The binder covers a surface built around one helix of its target, a (2Fe-2S) ferredoxin domain-containing protein from Anaerotruncus. Target Ser9, Ala10, His12, Val13, Asn14, Ser16, Tyr17 and Arg20 lie on helices. Beside them are strand residues Ile5, Gly39 and Ser40, and loop residues Ile7, Gly8, Ile42, Leu44, Gly45, Cys47 and Asp48. It is a mixed patch: small residues, some greasy ones, and exposed backbone.

The structures and the outcomes here are all computed; nothing was measured in the laboratory.

Target sequence: MKVLICIGSACHVNGSYRVRERFAELVRQNHLEDRVQLGSSICLGHCDQGVSIQVDGRLITGVTPENAESVFENHILKEAG

The binder is an antibody Fv with a heavy chain (HC) and a light chain (LC), each numbered sequentially from its first residue.

Starting design: VH: QVQLQQSGPEDVKPGASVKISCKASGYSITSSHAVWNWVKQSPGKGLEWLAHILVSGVSYYNPSLKSRATLTVDKSSSTVYLELRSLTSEDSSVYYCARGDSSTDVRGMDYWGQGTTVTVSS VL: DIVMTQTPSSLPVSLGDQASISCRSSQSVEFDEDNTFLEWYLQKPGQSPKLLIYKASNRLSGVPDRFSGSGSGTDFTLKISRVEAEDLGIYYCFQLLEDPFTFGAGTKLELK

Here is the predicted structure of the unmutated complex.
């Protein structure tokens, strides 16, 4: 499973580094290092309301540091686990 | 082709407020990729990053501003503003606006205004 | 706050010399292995700062190839292979990984 986090300047203002840090922590806590690969991409679109991410090519928008755990559980853990 | 034109010098007294403008041309100010920054340079000192704002209004301010600053964007005039309140002599500096845009790669501040000198004297 | 430490504070040179400027951050400025949020700026006398290098090693379009950036993690270097008169001024490193974003104190490149 490949998870791309938008690193564009606007997504960075919206907290993309904190989202990445939270996802990395959750990958370790769930022992998913061999199944989930975190990467980055420029310009996934929809940067006006939060961080954009892509999970195996599926776009998820509106990600924040505050909802990152819920997004991980619903879209990453469920499919990887 | 992208140009940032700032308002002229300000001479003010302590306790006053100033509002510095930064007009963009050759670039759409409504770009969702753009980040508008303000940077301070005190006489004989280095650069200090102050704040940034998106066209959406999402912003962050350096705590060194002690909540005395407000950034705004006026889309109709393609202008970004920095308002500084309760000025002291420590605010006497050159203030730069600068743009970051990451539509093709991650960059901090690739276009800069000419700077605006603010002098606070009693 | 991430503290950026530049050395030296002043670097006297002759034209044609190689110059090397160090920047160290108090913590890593890497987003990930491929993306380092470290930049170099030059401010010439009487001018606004100009971006030279982004992502530690990438030259902005129009920046001469005599400028090169290198480093990773917390330790970064800007090199100028043959200093020209137009290269004189103050060089700043800058991290933009975590707010507040922070500059180094600057390195003045000046003639002997």
């Amino acid at each position: 499973m490949k998870v791309l986090i938008c690193i564009g300047s606007a997504c960075h203002v919206n907290g993309s580094y904190r989202v990445r840090e939270r996802f990395a922590e959750l990958v370790r806590q769930n022992h998913l290092e061999d199944r989930v690969q975190l990467g980055s991409s420029i310009c996934l679109g929809h940067c006006d309301q939060g961080v954009s991410i892509q999970v195996d090519g599926r776009l998820i928008t509106g990600v924040t540091p505050e909802n990152a755990e819920s997004v991980f559980e619903n879209h990453i853990l469920k499919e990887a686990g | 082709q992208v140009q940032l034109q700032q308002s002229g010098p300000e001479d003010v007294k302590p306790g006053a407020s100033v509002k510095i403008s930064c007009k963009a041309s050759g670039y759409s100010i409504t770009s969702s990729h753009a980040v508008w920054n303000w940077v301070k340079q005190s006489p004989g000192k280095g650069l200090e990053w102050l704040a940034h704002i998106l066209v959406s209004g999402v912003s962050y301010y350096n705590p060194s501003l002690k909540s005395r600053a407000t950034l705004t964007v006026d889309k109709s005039s393609s202008t970004v503003y920095l308002e500084l309140r309760s000025l002291t002599s420590e605010d006497s500096s050159v203030y730069y606006c600068a743009r970051g845009d990451s539509s093709t790669d991650v960059r901090g501040m690739d276009y800069w205004g000419q700077g605006t000198t603010v002098t606070v004297s009693s | 706050d991430i503290v950026m430490t530049q050395t030296p504070s002043s670097l006297p040179v002759s034209l044609g010399d190689q110059a090397s400027i160090s920047c160290r951050s108090s913590q890593s400025v890497e987003f990930d292995e491929d993306n380092t949020f470290l930049e170099w700026y030059l401010q010439k006398p009487g001018q606004s700062p100009k971006l030279l290098i982004y992502k530690a090693s990438n030259r902005l379009s129009g920046v001469p190839d005599r400028f090169s950036g290198s480093g990773s993690g917390t330790d970064f270097t800007l090199k100028i292979s043959r200093v020209e008169a137009e290269d004189l001024g103050i060089y700043y490193c800058f991290q933009l990984l975590e707010d507040p974003f922070t500059f180094g104190a600057g390195t003045k490149l000046e003639l002997k």

In the starting model, HC Val35, His52 and Leu54 pack around target Val13, while HC Ser102 hydrogen-bonds to target Ser9. LC Phe31 reaches target Tyr17 and Arg20, LC Asp32 and Asn35 hydrogen-bond to target Ser40, and the backbones of LC Leu96 and Leu97 hydrogen-bond to target His12. This design is the first incumbent.

What happens when HC valine 35 to threonine, in CDR-H1, is combined with three CDR-L3 replacements: LC leucine 96 to glycine, leucine 97 to glycine and phenylalanine 101 to tyrosine?

Prediction: the mutant is computed to be strongly unfavorable, and the incumbent stays. Val35 packs on target Ser9 and Val13, and Leu97 on target Tyr17. The mutant's placement is too uncertain to read new contacts. Lost greasy side chains may contribute, but the four replacements cannot be separated.

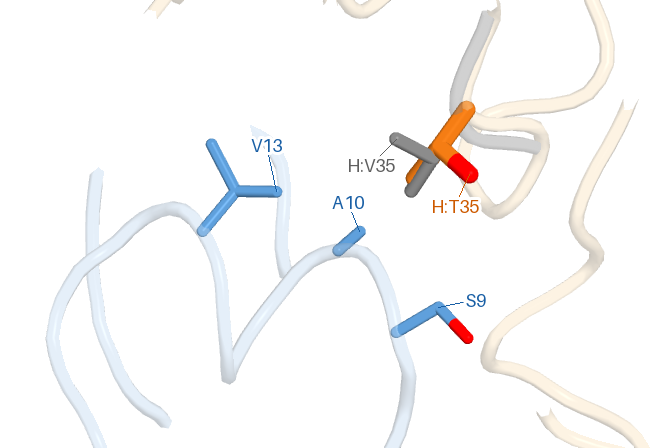
HC valine 35 to threonine, with the old side chain in gray, the new one in orange and target Ser9, Ala10 and Val13 in blue. Here and below, any dashes link polar atoms that lie close in one sampled model; only those that persist from model to model count as bonds in the text.

Can the edge of the site take HC histidine 52 to leucine, in CDR-H2, together with LC glutamate 98 to tyrosine, in CDR-L3?

Prediction: this pair is predicted to be harmful, so neither replacement is kept. In the incumbent, His52 packs on target Val13 and Glu98 on target Tyr17. Leucine and tyrosine could plausibly pack there too, but the model gives no reliable placement, and the contacts leave the result unexplained.

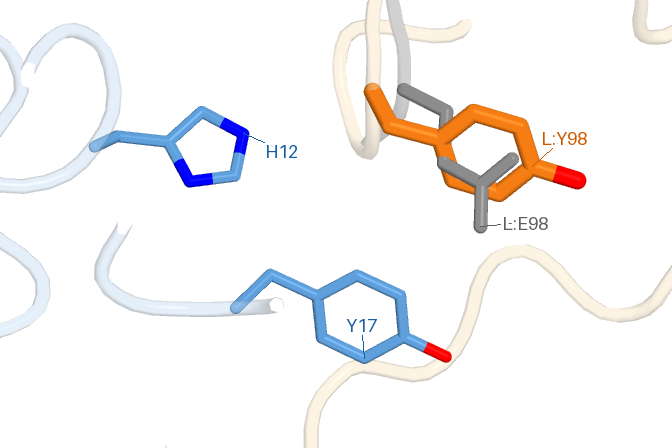
LC glutamate 98 to tyrosine, near target His12 and Tyr17.

How does CDR-L1 respond to LC glutamate 30 to threonine plus aspartate 32 to glutamine?

Prediction: the modelled interface deteriorates badly, and the incumbent is unchanged. Asp32 hydrogen-bonds to target Ser40, whereas Glu30 only grazes target Tyr17. Both replacements remove a negative charge, and glutamine is also longer than aspartate, which may upset the Ser40 contact. Without a dependable mutant pose, that remains a guess.

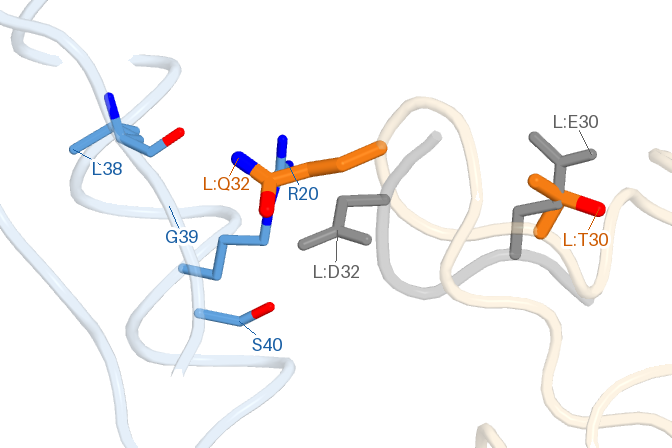
LC aspartate 32 to glutamine and glutamate 30 to threonine, near target Arg20, Leu38, Gly39 and Ser40.

What if the heavy chain takes four replacements at once: alanine 34 to leucine in CDR-H1, and glycine 100 to proline, serine 103 to arginine and aspartate 105 to serine in CDR-H3?

Prediction: the combination is predicted to be advantageous, and all four replacements are carried forward. Pro100 now packs on target Ser9, and the backbones of Arg103 and Ser105 form hydrogen bonds there, with Arg103 also reaching the backbone of target Ala10. HC Ser102 gives up its own Ser9 contacts. The gain may come from a resettled CDR-H3 loop; Leu34 has no steady target contact, and no single replacement can claim the credit.

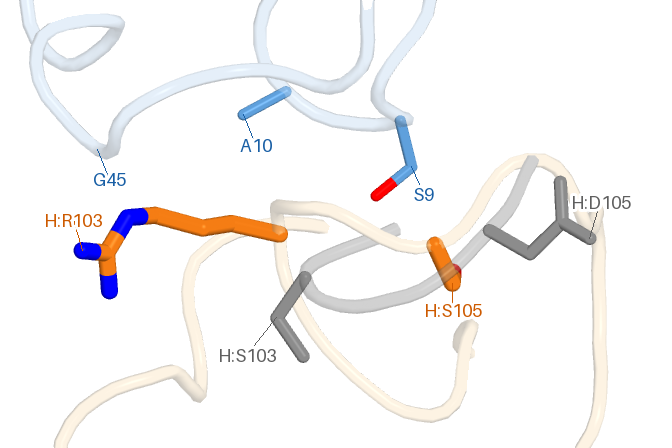
HC serine 103 to arginine and aspartate 105 to serine, near target Ser9, Ala10 and Gly45.

Starting from that new incumbent, what do HC leucine 34 to isoleucine, histidine 52 to arginine and serine 56 to glycine do alongside LC aspartate 32 to asparagine?

Prediction: this mutant is computed to be highly unfavorable and is set aside. Arg52 still packs on target Val13, and the backbone of Gly56 gains a hydrogen bond to target Gln49. Yet Asn32 loses the bond to target Ser40, HC Val35 loses its packing on target Ser9, and the whole pose shifts. Asparagine lacks aspartate's charge, which may matter at Ser40, though the other replacements could equally have moved the binder.

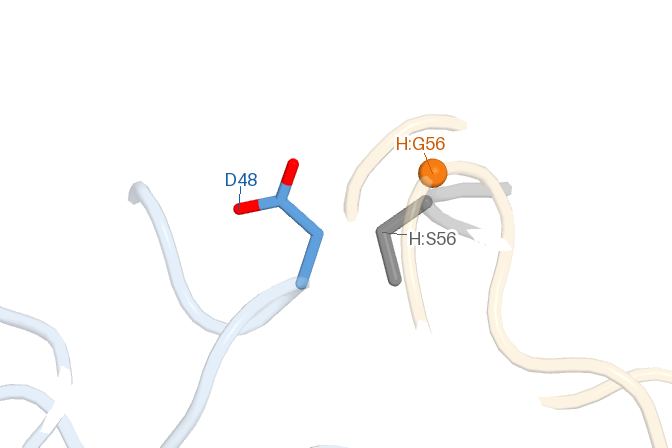
HC serine 56 to glycine, near target Asp48.

Does the interface accept HC leucine 34 to serine with LC leucine 97 to valine?

Prediction: the pair is predicted to be damaging, and the incumbent holds. Position 34 has no steady target contact before or after. Val97 still packs on target Tyr17, but its backbone no longer hydrogen-bonds to target His12, and LC Phe31 loses its backbone bond to target Arg20. Valine's bulk close to the backbone may disfavor the loop shape that leucine allows.

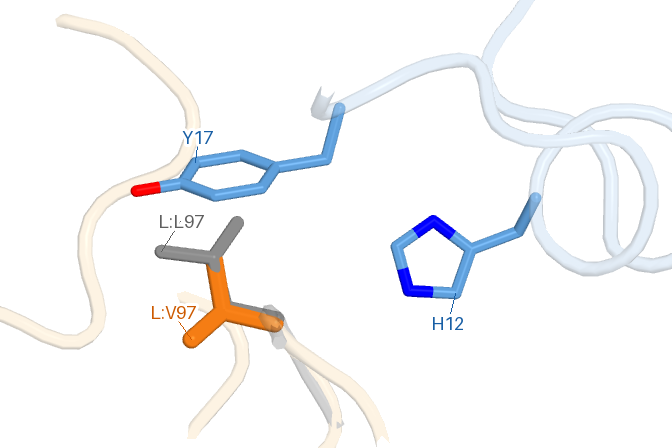
LC leucine 97 to valine, near target His12 and Tyr17.

What follows from two CDR-H3 replacements, HC serine 105 to aspartate and arginine 107 to glycine?

Prediction: the modelled interface improves, and both replacements join the incumbent. Asp105 packs on target Gly8 and Ser9 and hydrogen-bonds to Ser9, including its backbone. Arg107 only grazed Ser9, and Gly107 has no steady contact. Packing by HC Thr104 on target Cys43 and by HC Val106 on target Ile7 disappears. A compact, charged acceptor probably suits the polar Ser9, although the pair was tested together.

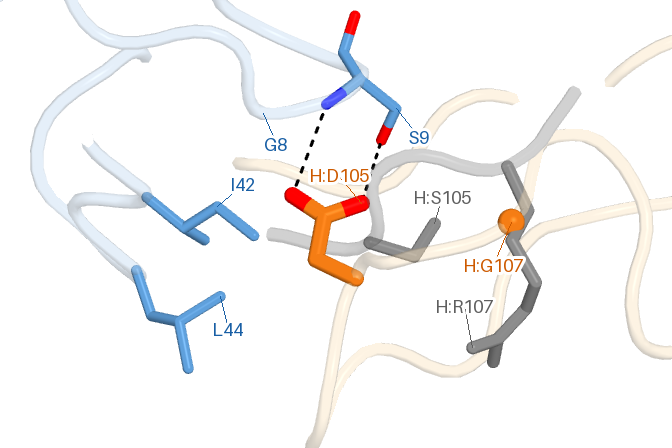
HC serine 105 to aspartate and arginine 107 to glycine, near target Gly8, Ser9, Ile42 and Leu44.

How do HC histidine 33 to tyrosine, in CDR-H1, and leucine 54 to asparagine, in CDR-H2, fare together?

Prediction: they are computed to be unfavorable, so His33 and Leu54 remain. Asn54 gains a hydrogen bond to target Asn14 but gives up leucine's packing on target Ala10, while Tyr33 makes only passing contact. HC Asp105 also loses packing and one hydrogen bond at target Ser9. One new polar contact may not repay those losses.

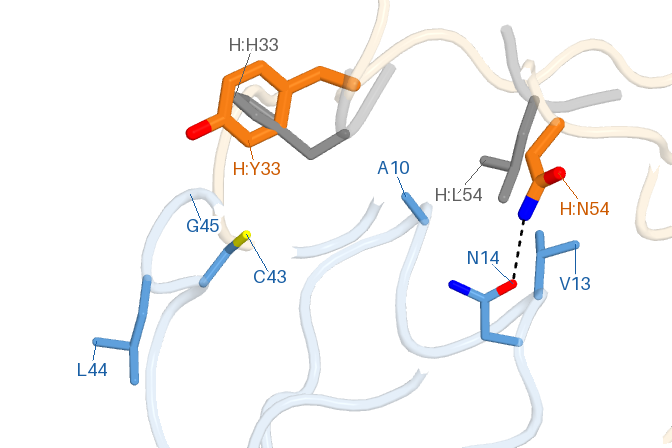
HC histidine 33 to tyrosine and leucine 54 to asparagine, near target Ala10, Val13, Asn14, Cys43, Leu44 and Gly45.

What does a single CDR-L3 replacement do, LC phenylalanine 101 to tryptophan?

Prediction: this one is predicted to be helpful, and it is carried forward. Phe101 packs on target His12; Trp101 packs on target Val13 instead, and HC His33 gains packing on target Ala10. Tryptophan's larger aromatic surface likely suits greasy Val13. Because nothing else changed, the gain belongs to this replacement.

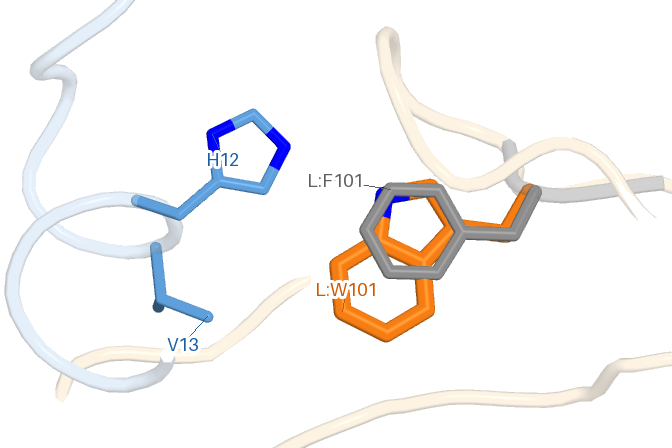
LC phenylalanine 101 to tryptophan, near target His12 and Val13.

Can HC valine 35 to histidine be paired with LC glutamate 98 to phenylalanine?

Prediction: the modelled interface deteriorates sharply, and the incumbent survives. This is surprising from the local contacts: His35 keeps packing on target Ser9 and Val13 and adds hydrogen bonds to Ser9, while Phe98 still packs on target Tyr17. Elsewhere, HC Asp105 loses its packing on target Gly8 and a hydrogen bond to Ser9. Perhaps the larger, more polar histidine disturbs its neighbors, but the pair hides which replacement costs more.

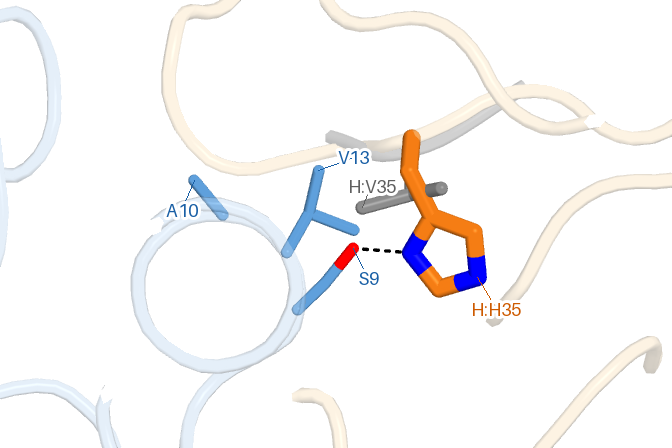
HC valine 35 to histidine, near target Ser9, Ala10 and Val13.

What about HC valine 58 to threonine alone, in CDR-H2?

Prediction: it is tolerated, with essentially no change, and the incumbent keeps its valine. Both side chains merely graze target Val13 and Asn14. They are similar in size, which fits the neutral result, even though HC His33 loses its packing on target Ala10.

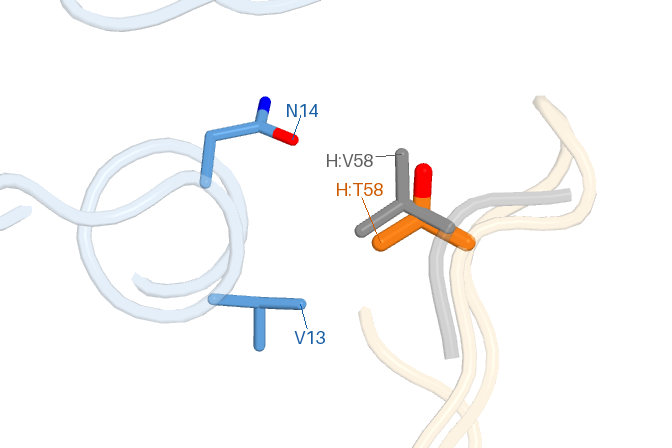
HC valine 58 to threonine, near target Val13 and Asn14.

Would HC serine 56 to isoleucine work with LC leucine 97 to proline?

Prediction: the mutant is predicted to be severely harmful, and it is dropped. Ser56 only skims target Asp48, but Leu97 packs on target Tyr17 and its backbone bonds to target His12. Proline's restricted backbone may be a poor fit there. The mutant has no trustworthy pose, so the split between the two replacements stays open.

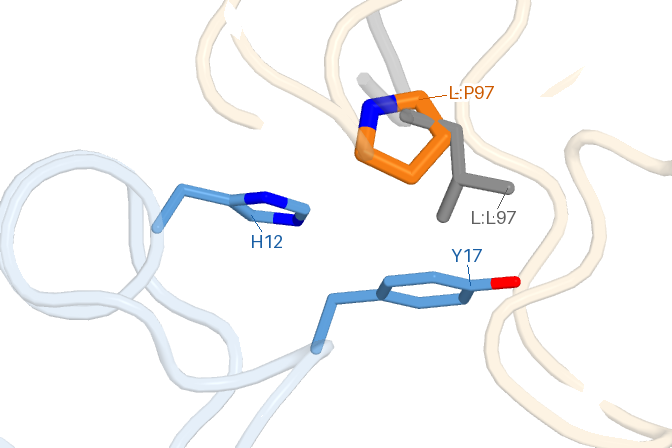
LC leucine 97 to proline, near target His12 and Tyr17.

What happens with four heavy-chain replacements: histidine 33 to tyrosine, valine 35 to isoleucine, valine 55 to glycine and valine 58 to threonine?

Prediction: together they are computed to be unfavorable, and none is adopted. Tyr33 gains broad packing on target Gly45, His46, Cys47 and Asp48, plus hydrogen bonds to the backbones of Gly45 and His46. But Ile35 loses target Ser9, and HC Asp105 loses its Gly8 packing and Ser9 hydrogen bonds. Bulkier side chains in CDR-H1 may gain the loop at Asp105's expense.

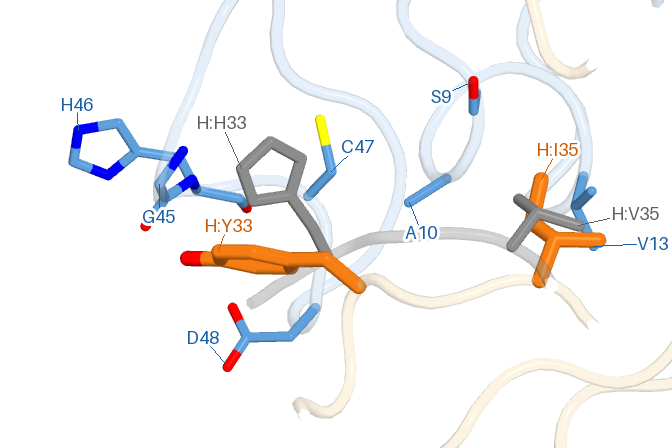
HC histidine 33 to tyrosine and valine 35 to isoleucine, near target Ser9, Ala10, Val13, Gly45, His46, Cys47 and Asp48.

Is HC proline 100 to leucine, on its own, an acceptable swap in CDR-H3?

Prediction: it is predicted to be very damaging, and Pro100 stays. Leu100 actually packs on target Ser9, which proline only brushes, and HC Ser102 gains contacts with target Gly8 and Ser9. Meanwhile HC Asp105 loses its Gly8 packing and its hydrogen bond to the Ser9 backbone. Proline's rigidity may help hold the loop in a useful shape.

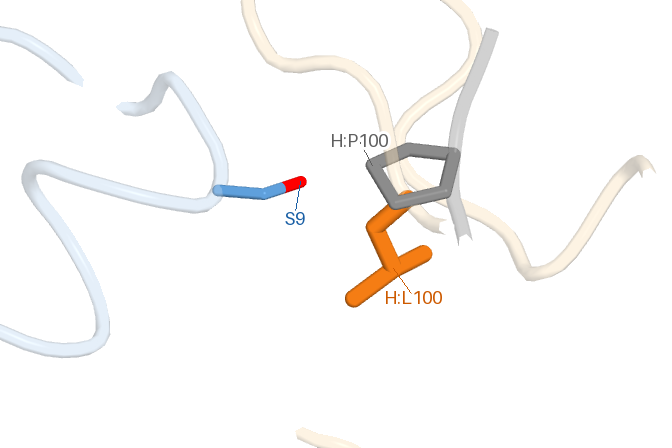
HC proline 100 to leucine, near target Ser9.

And LC leucine 97 to isoleucine, also alone?

Prediction: the replacement is computed to be unfavorable, leaving the incumbent in place. Ile97 still packs on target Tyr17, but its backbone loses the hydrogen bond to target His12. HC His33 and Asp105 also lose packing, on target Ala10 and Gly8. As with valine, bulk close to the backbone may be the difficulty.

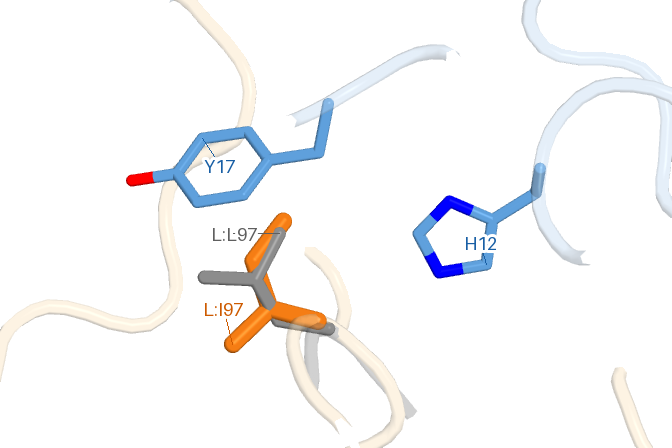
LC leucine 97 to isoleucine, near target His12 and Tyr17.

The best design overall is therefore the incumbent that gained LC Trp101. It is predicted to be far better than the start, with moderate confidence in its modelled interface. It differs from the start by HC Leu34, Pro100, Arg103 and Gly107, and LC Trp101; HC position 105 has returned to aspartate.

Final design: VH: QVQLQQSGPEDVKPGASVKISCKASGYSITSSHLVWNWVKQSPGKGLEWLAHILVSGVSYYNPSLKSRATLTVDKSSSTVYLELRSLTSEDSSVYYCARPDSRTDVGGMDYWGQGTTVTVSS VL: DIVMTQTPSSLPVSLGDQASISCRSSQSVEFDEDNTFLEWYLQKPGQSPKLLIYKASNRLSGVPDRFSGSGSGTDFTLKISRVEAEDLGIYYCFQLLEDPWTFGAGTKLELK

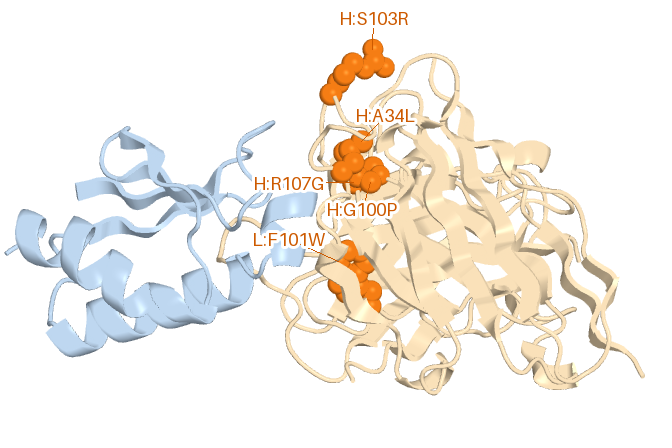
The whole final complex, with the target in pale blue, the binder in pale orange and the side chains that differ from the start as orange spheres.

What does this target want from a binder? Around target Ala10 and Val13, the predictions favor compact, greasy side chains at HC 35 and 54, with HC His52 alongside and a broad aromatic at LC 101. Only the tryptophan gain is isolated; replacements at the HC positions failed in company. At target Gly8 and Ser9, they favor a short acidic side chain at HC 105, backed by proline at HC 100, where leucine alone is costly.

On the light-chain side, keep leucine at LC 97: isoleucine alone is unfavorable, and glycine, valine and proline all lose in combinations. Retaining LC Asp32 for target Ser40 and Glu98 beside target Tyr17 is the cautious choice, since every mutant changing them does worse, though never in isolation. HC 58 appears free to vary between valine and threonine.

Above all, avoid trading established contacts for new ones elsewhere. Several mutants gain packing or hydrogen bonds yet are predicted to be worse, often as HC Asp105 loosens its hold on target Gly8 or Ser9.